A nanobody against a bacterial nucleotidyltransferase domain protein

A phenylalanine on a helix, with a methionine beside it and other aromatic rings close by, is the landmark of this site on a bacterial polymerase beta nucleotidyltransferase domain-containing protein.

The target sequence, which may be a single domain, is: MISPDIRKTIMECAREFDVKAVWIFGSSLEDDSVAHDIDLAVEGISPELFFKFYARLFMALPKPVDLVDLSQDLPIASIIRAKGVSIYER

The starting nanobody is: QVQLQESGGGVVGPGGSLRLACAFSGRTSGIRIAAWFRQTPGEERDFVAAIFTRNDATSYGDFVEGRFTITRDNAKNTVNLQMNFLKPEDTADYYCAAHVRISPSGSEKYWGQGTQVTVSS

That phenylalanine is target F58. The helical part of the site also holds F51, K52, Y54, A55 and M59, while D66 and L67 lie on a strand, and D37 and the stretch from L61 to P64 lie in loops. Numbering runs sequentially along each chain and follows no antibody scheme.

Every structure here, and every gain, loss or tie, is a computed estimate rather than a measurement. Each mutant is made from the best design so far, called the template, and compared with it.

The first mutant, F52M in CDR2, ranks lower than the starting nanobody. The swap trades an aromatic ring for a flexible chain, but neither design has a reliable placement on the target, so contacts cannot explain the result.

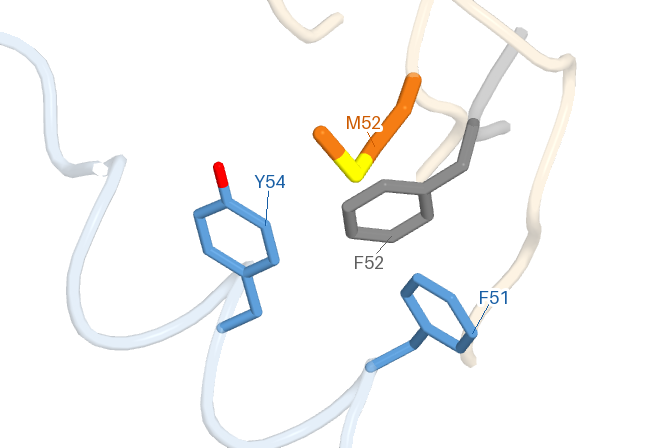
F52M near target F51 and Y54, with the old side chain in gray, the new one in orange and target residues in blue. In every panel, a dashed line is a polar contact in that particular model; the discussion ignores those that don't recur across predictions.

Combining D56G in CDR2 with H99G, S107D and K109Q in CDR3 also gives a lower rank. The glycines may loosen the loops, and CDR3 becomes more negative, but with no dependable model of the complex the cause stays open.

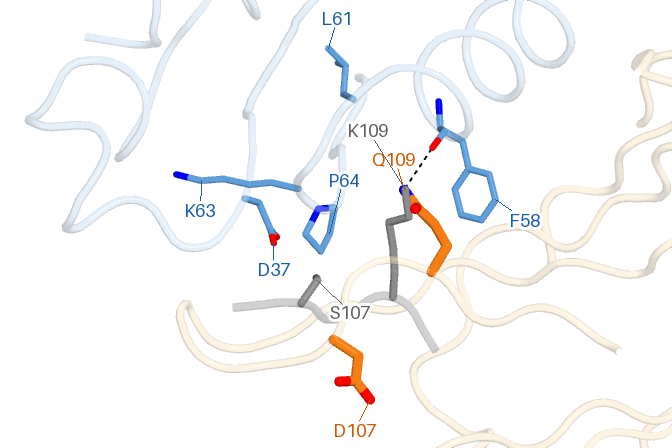
K109Q and S107D with target D37, F58, L61, K63 and P64.

With S59D in CDR2 and A97V, H99L and S107K in CDR3, the nanobody again ranks lower. Its position on the target is still uncertain, so no swap can be singled out, and the starting sequence remains the template.

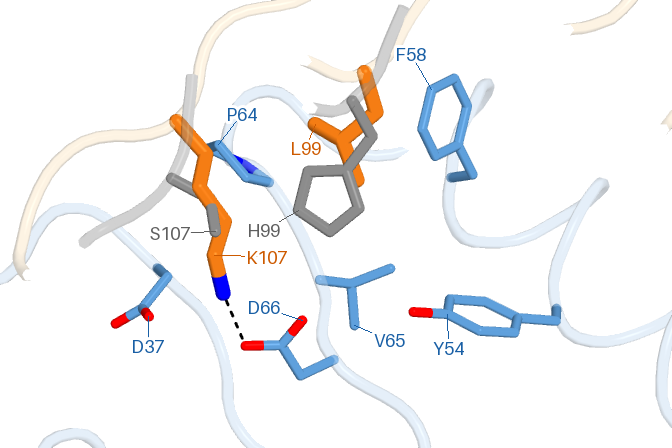
S107K and H99L among target residues including D37, F58, P64 and D66.

N55Q in CDR2 ranks far higher and becomes the template. There is now a credible pose, in which binder Q55 rests against target F51. Glutamine keeps the amide of asparagine and adds a methylene, so the extra reach may let it lie against the ring. Because the earlier pose is uncertain, the gain may also reflect the whole interface settling into place.

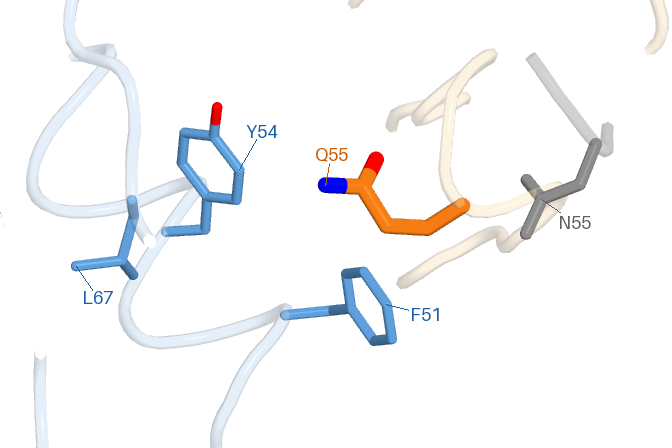
N55Q beside target F51, Y54 and L67, with the two binders superimposed.

A mutant carrying R54D and S59W in CDR2 with H99K and S107I in CDR3 ranks far lower. In the template, binder R54 forms a salt bridge with target D66, S59 touches target F51, H99 lies against target F58 and P64, and S107 hydrogen-bonds to target D37. The mutant has no settled pose. An acid facing D66 and the loss of the hydroxyl near D37 are both plausible causes.

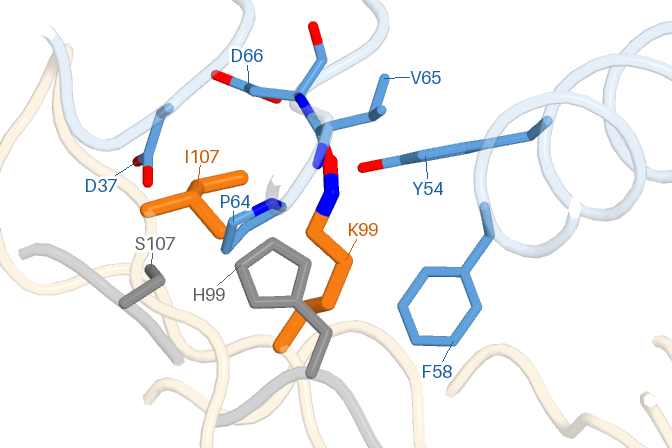
H99K and S107I with target D37, F58, P64 and their neighbours.

On its own, K109I in CDR3 ranks far lower. The template's lysine lies along target F58 and P64 and hydrogen-bonds to the backbone of F58 and L61. Lysine suits such a spot at the end of a helix, since its hydrocarbon stem can cover a ring while its amine reaches free carbonyls. Isoleucine is shorter and has no side-chain donor, which probably explains why the pose becomes unreliable.

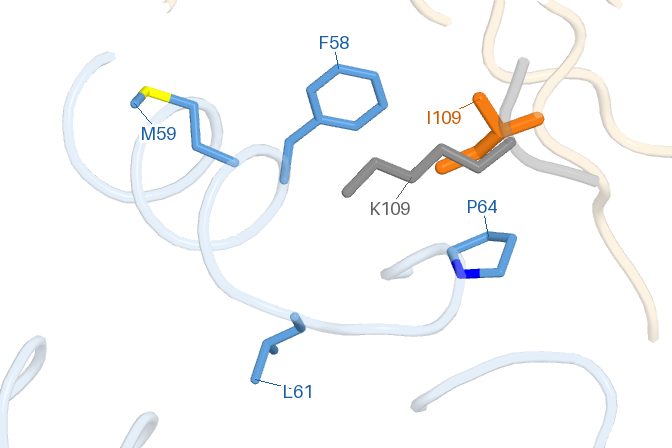
K109I next to target F58, M59, L61 and P64.

A57V in CDR2, together with S107L, E108R and K109Q in CDR3, ranks much lower as well. The template sets binder A57 against target F51, while E108 only grazes target H36 and P64. The mutant cannot be placed with confidence. Replacing the hydrogen-bonding S107 and K109 is a likely reason, though the other swaps may contribute.

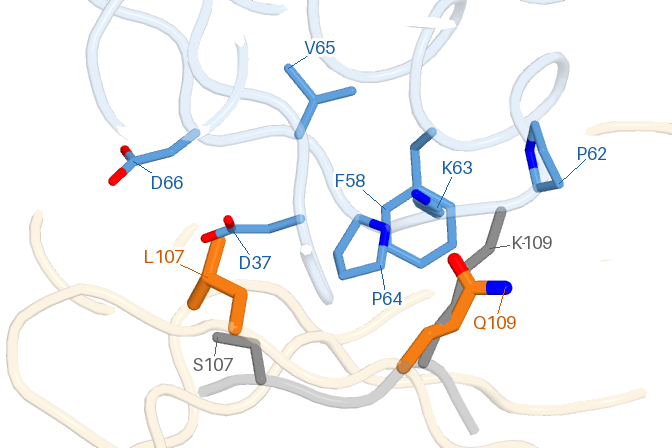
K109Q and S107L among target residues including D37, F58 and P64.

The rank is also far lower for R54S and Q55S in CDR2 with H99I and K109I in CDR3. These replace the side chains that meet target D66, F51 and F58, and no clear pose survives. K109I is very damaging alone, so this mutant says little about the other three swaps.

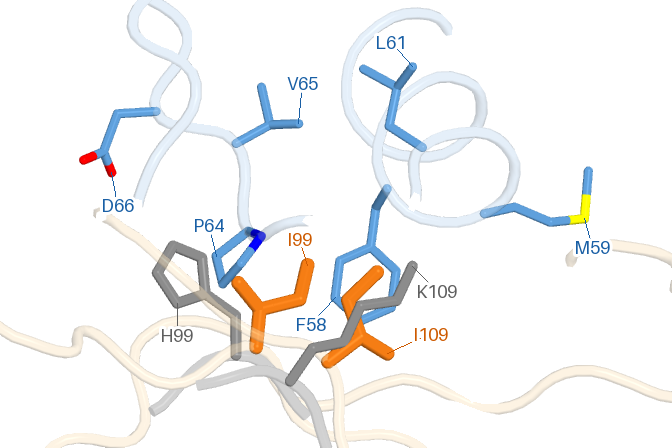
K109I and H99I near target F58, L61, P64 and D66, with the mutant overlaid on the template's pose.

R32K in CDR1, T58I in CDR2, and H99S and S105T in CDR3 together rank higher, and all four are carried forward. Binder R32 pairs with target D66 only, whereas K32 forms salt bridges with both D37 and D66. The smaller S99 keeps contact with target F58 but leaves P64, T105 brushes target H36 and D37, and binder position 58 has no lasting contact in either form. Elsewhere, binder A35 loses target F58, and binder Y60 loses a backbone hydrogen bond to target K52. An amine shared between the acids is an attractive explanation for the gain, but no mutant isolates it.

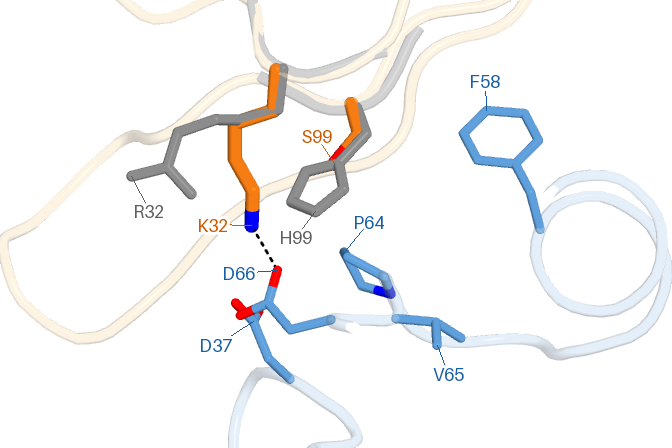
H99S and R32K with target D37, F58, P64, V65 and D66.

Adding I33Y in CDR1 and F52L, R54Y and A57G in CDR2 sends the rank far lower. Binder Y33 still meets target Y54 and F58, but CDR2 loosens: L52 lacks the phenylalanine's contact with target A55, G57 hardly reaches target F51, and the salt bridge from position 54 is gone. Binder Q55 and S99 also lose their contacts, while W111 gains one with target M59. Thinner coverage of the helix around F51 may account for the drop.

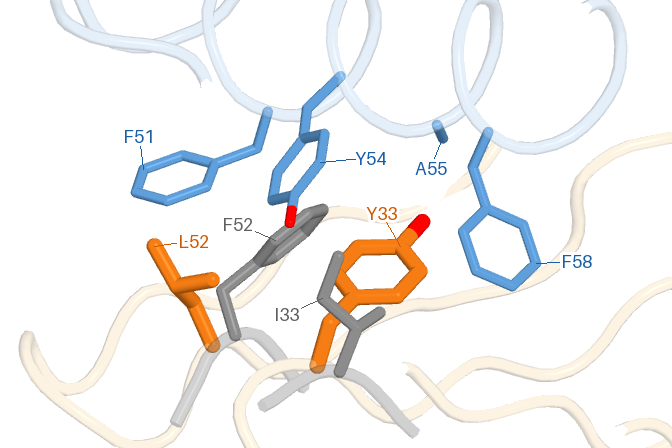
I33Y and F52L against target F51, Y54, A55 and F58.

F52I in CDR2 with A98G, S99T and S107T in CDR3 ranks far lower. In the template, binder F52 covers target F51, Y54 and A55, A98 and S99 sit by target F58, and S107 hydrogen-bonds to target D37 through both backbone and side chain. The swaps look conservative, yet the pose is no longer well defined. Three introduce branching next to the backbone, which a close fit may not tolerate.

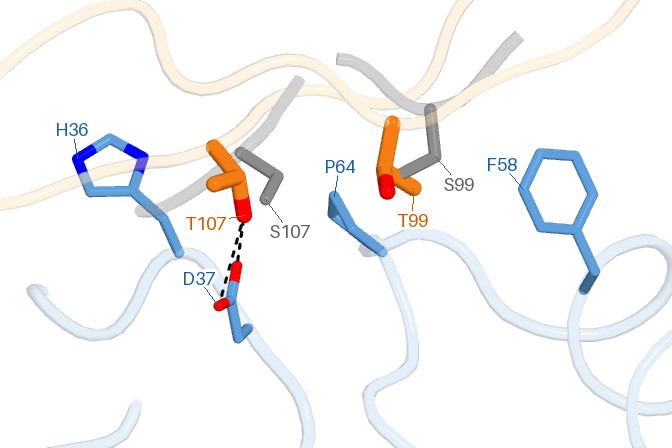
S107T and S99T near target H36, D37, F58 and P64.

Next come F52L in CDR2 and S99E, T105S and S107A in CDR3, which rank much lower. Alanine removes the hydroxyl that bonds to target D37, glutamate brings a charge to a position touching target F58, and leucine removes the ring beside target F51 and Y54. Any of these could explain the lack of a convincing pose.

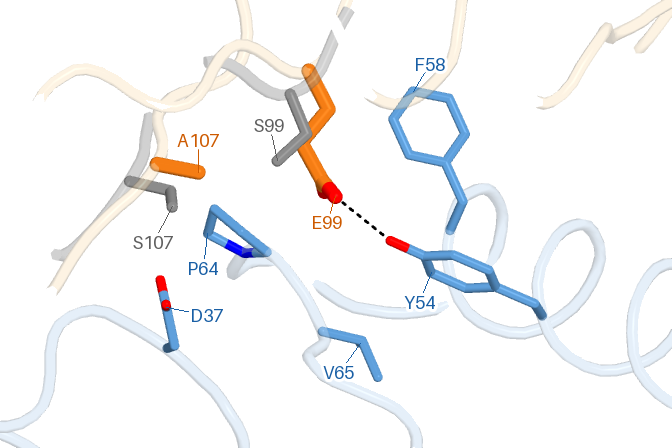
S99E and S107A with target D37, Y54, F58, P64 and V65.

The mutant with T28I in CDR1, R54V in CDR2, and P104S and G106S in CDR3 ranks higher and takes over as the template. The contacts do not explain why. Binder positions 28 and 104 make no stable contact before or after, S106 only skims target D37, V54 gives up the salt bridge to target D66, and S99 leaves target F58. The arginine's bridge is evidently dispensable here, perhaps because binder K32 already pairs with D66.

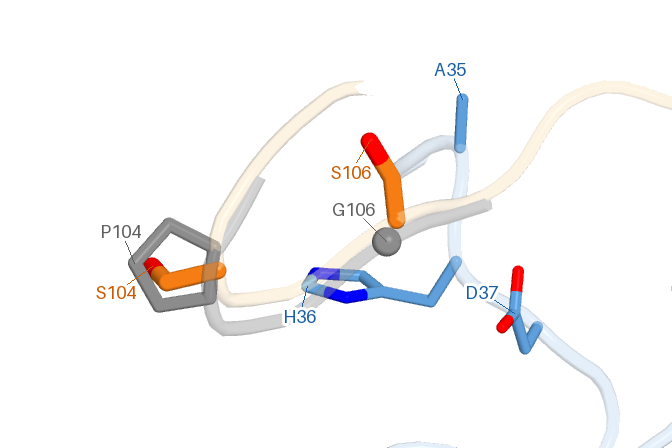
G106S and P104S beside target A35, H36 and D37.

Reversing one of those swaps, S104P in CDR3, leaves the rank about the same. Neither residue engages the target, which suggests that this position has little to do with the preceding gain. The template keeps S104.

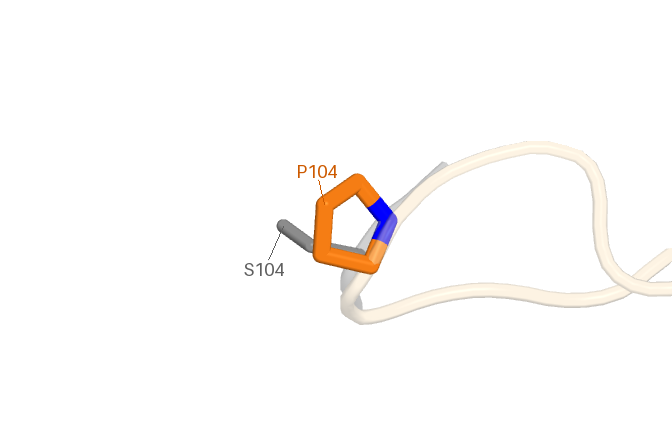
S104P, with no target residue near enough to be drawn.

D56N in CDR2 ranks about level with the template and is not carried forward. Neither the acid nor the amide holds a contact with the target, so this charge appears to matter little.

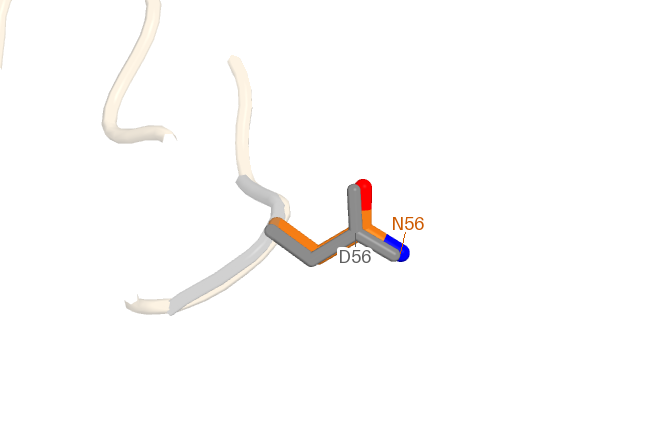
D56N, with no target residue within drawing range.

F52K, Q55Y and A57F in CDR2, along with S106N in CDR3, rank far lower. All three CDR2 positions gather around target F51 in the template, and the mutant finds no dependable placement. A charge and two bulky rings may be more than that snug, largely nonpolar contact can accept.

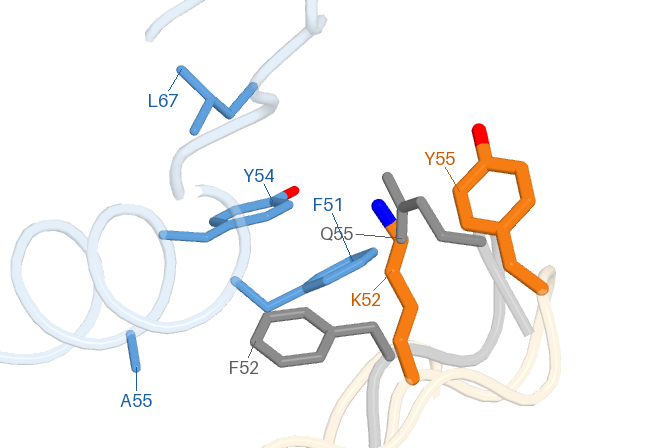
F52K and Q55Y near target F51, Y54, A55 and L67, overlaid on the template's pose.

A far lower rank also follows F52W and Q55I in CDR2 with S106F and K109E in CDR3. The contacts with target F51 are rebuilt from different side chains, and glutamate cannot donate the lysine's hydrogen bonds to the backbone of target F58 and L61. The pose becomes uncertain, as it does with K109I, although the four swaps cannot be separated.

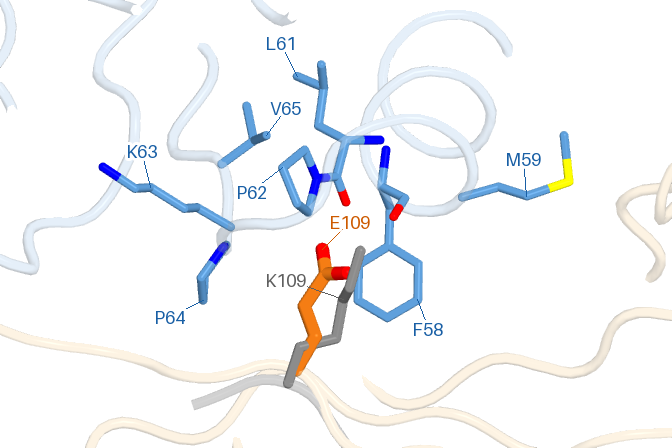
K109E among target residues including F58, M59, L61 and P64, overlaid on the template's pose.

With I33Y in CDR1 and A97R, S107E and E108S in CDR3, the design ranks far lower. It also sits differently on the target. Binder Y33 retains contact with target Y54 and F58, but position 97 goes from touching F58 to a salt bridge with target D37. Position 107 loses its hydrogen bonds to D37 and puts an acid near target D66. That repulsion and the shifted pose may outweigh the new salt bridge.

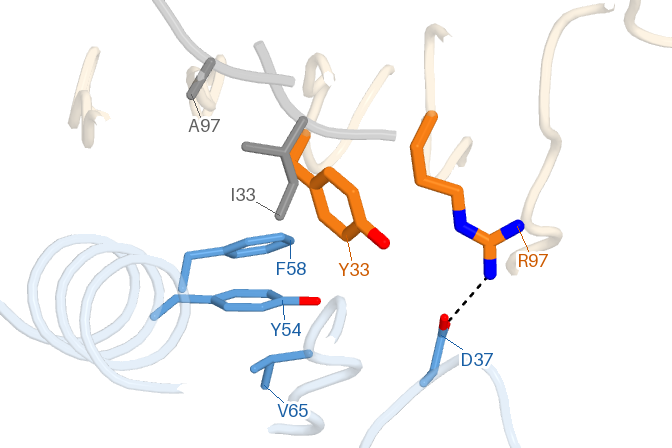
I33Y and A97R with target D37, Y54, F58 and V65.

F52I alone, in CDR2, ranks far lower. Isoleucine touches target F51 and Y54 just as phenylalanine does, so the identity of the partners does not explain the loss. A broad, flat ring presumably fits these aromatic neighbours better than a short, branched chain.

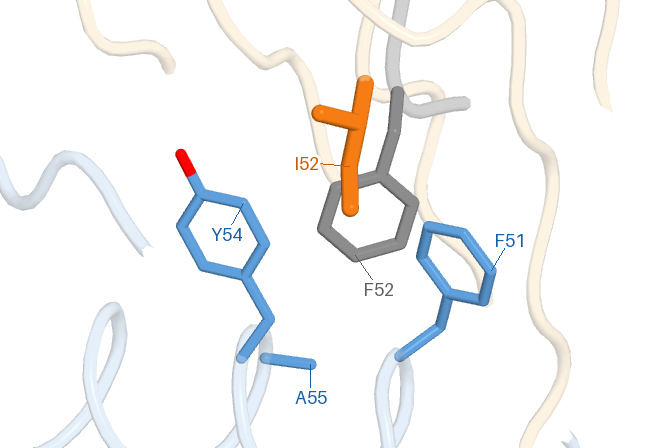
F52I beside target F51, Y54 and A55.

The best design overall is the template carrying T28I, R32K, R54V, N55Q, T58I, H99S, P104S, S105T and G106S. It ranks far higher than the start, and its interface is predicted with moderate confidence.

Its sequence is: QVQLQESGGGVVGPGGSLRLACAFSGRISGIKIAAWFRQTPGEERDFVAAIFTVQDAISYGDFVEGRFTITRDNAKNTVNLQMNFLKPEDTADYYCAASVRISSTSSEKYWGQGTQVTVSS

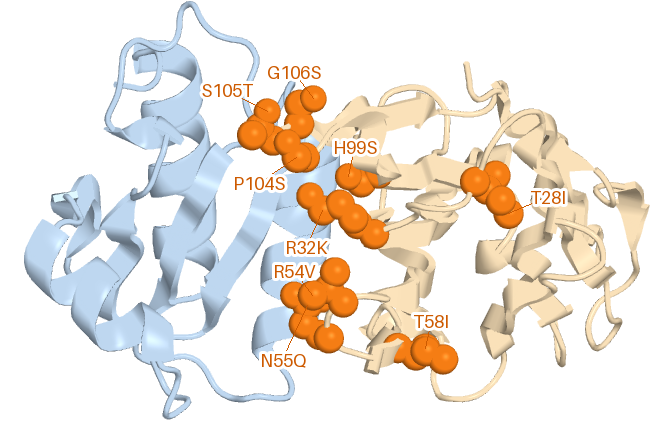
The whole final complex, with the target in pale blue, the binder in pale orange and side chains that differ from the start as orange spheres.

The predictions favor a binder that covers the target's aromatic helix and makes polar contacts beside it. Around target F51 and Y54, they prefer phenylalanine at binder position 52 and glutamine over asparagine at 55, both supported by single swaps, with a small A57 alongside. Binder I33 and A97 meet target F58. The framework contributes too, although no swap tests it: F37 lies against target F58 and M59, R45 against M59 and F47 against A55, while D62 pairs with target K52.

For the polar contacts, the models favor lysine at binder position 109, reaching the backbone of target F58 and L61, which a single swap also supports. They further point to a lysine at 32 between target D37 and D66, and a serine at 107 bonded to D37, though that evidence comes from combined swaps.

Binder positions 56 and 104 tolerate the single swaps tried. The clearest changes to avoid are losing the ring at 52 or the amine at 109. More tentatively, the predictions disfavor crowding target F51 and placing acids near target D37 and D66.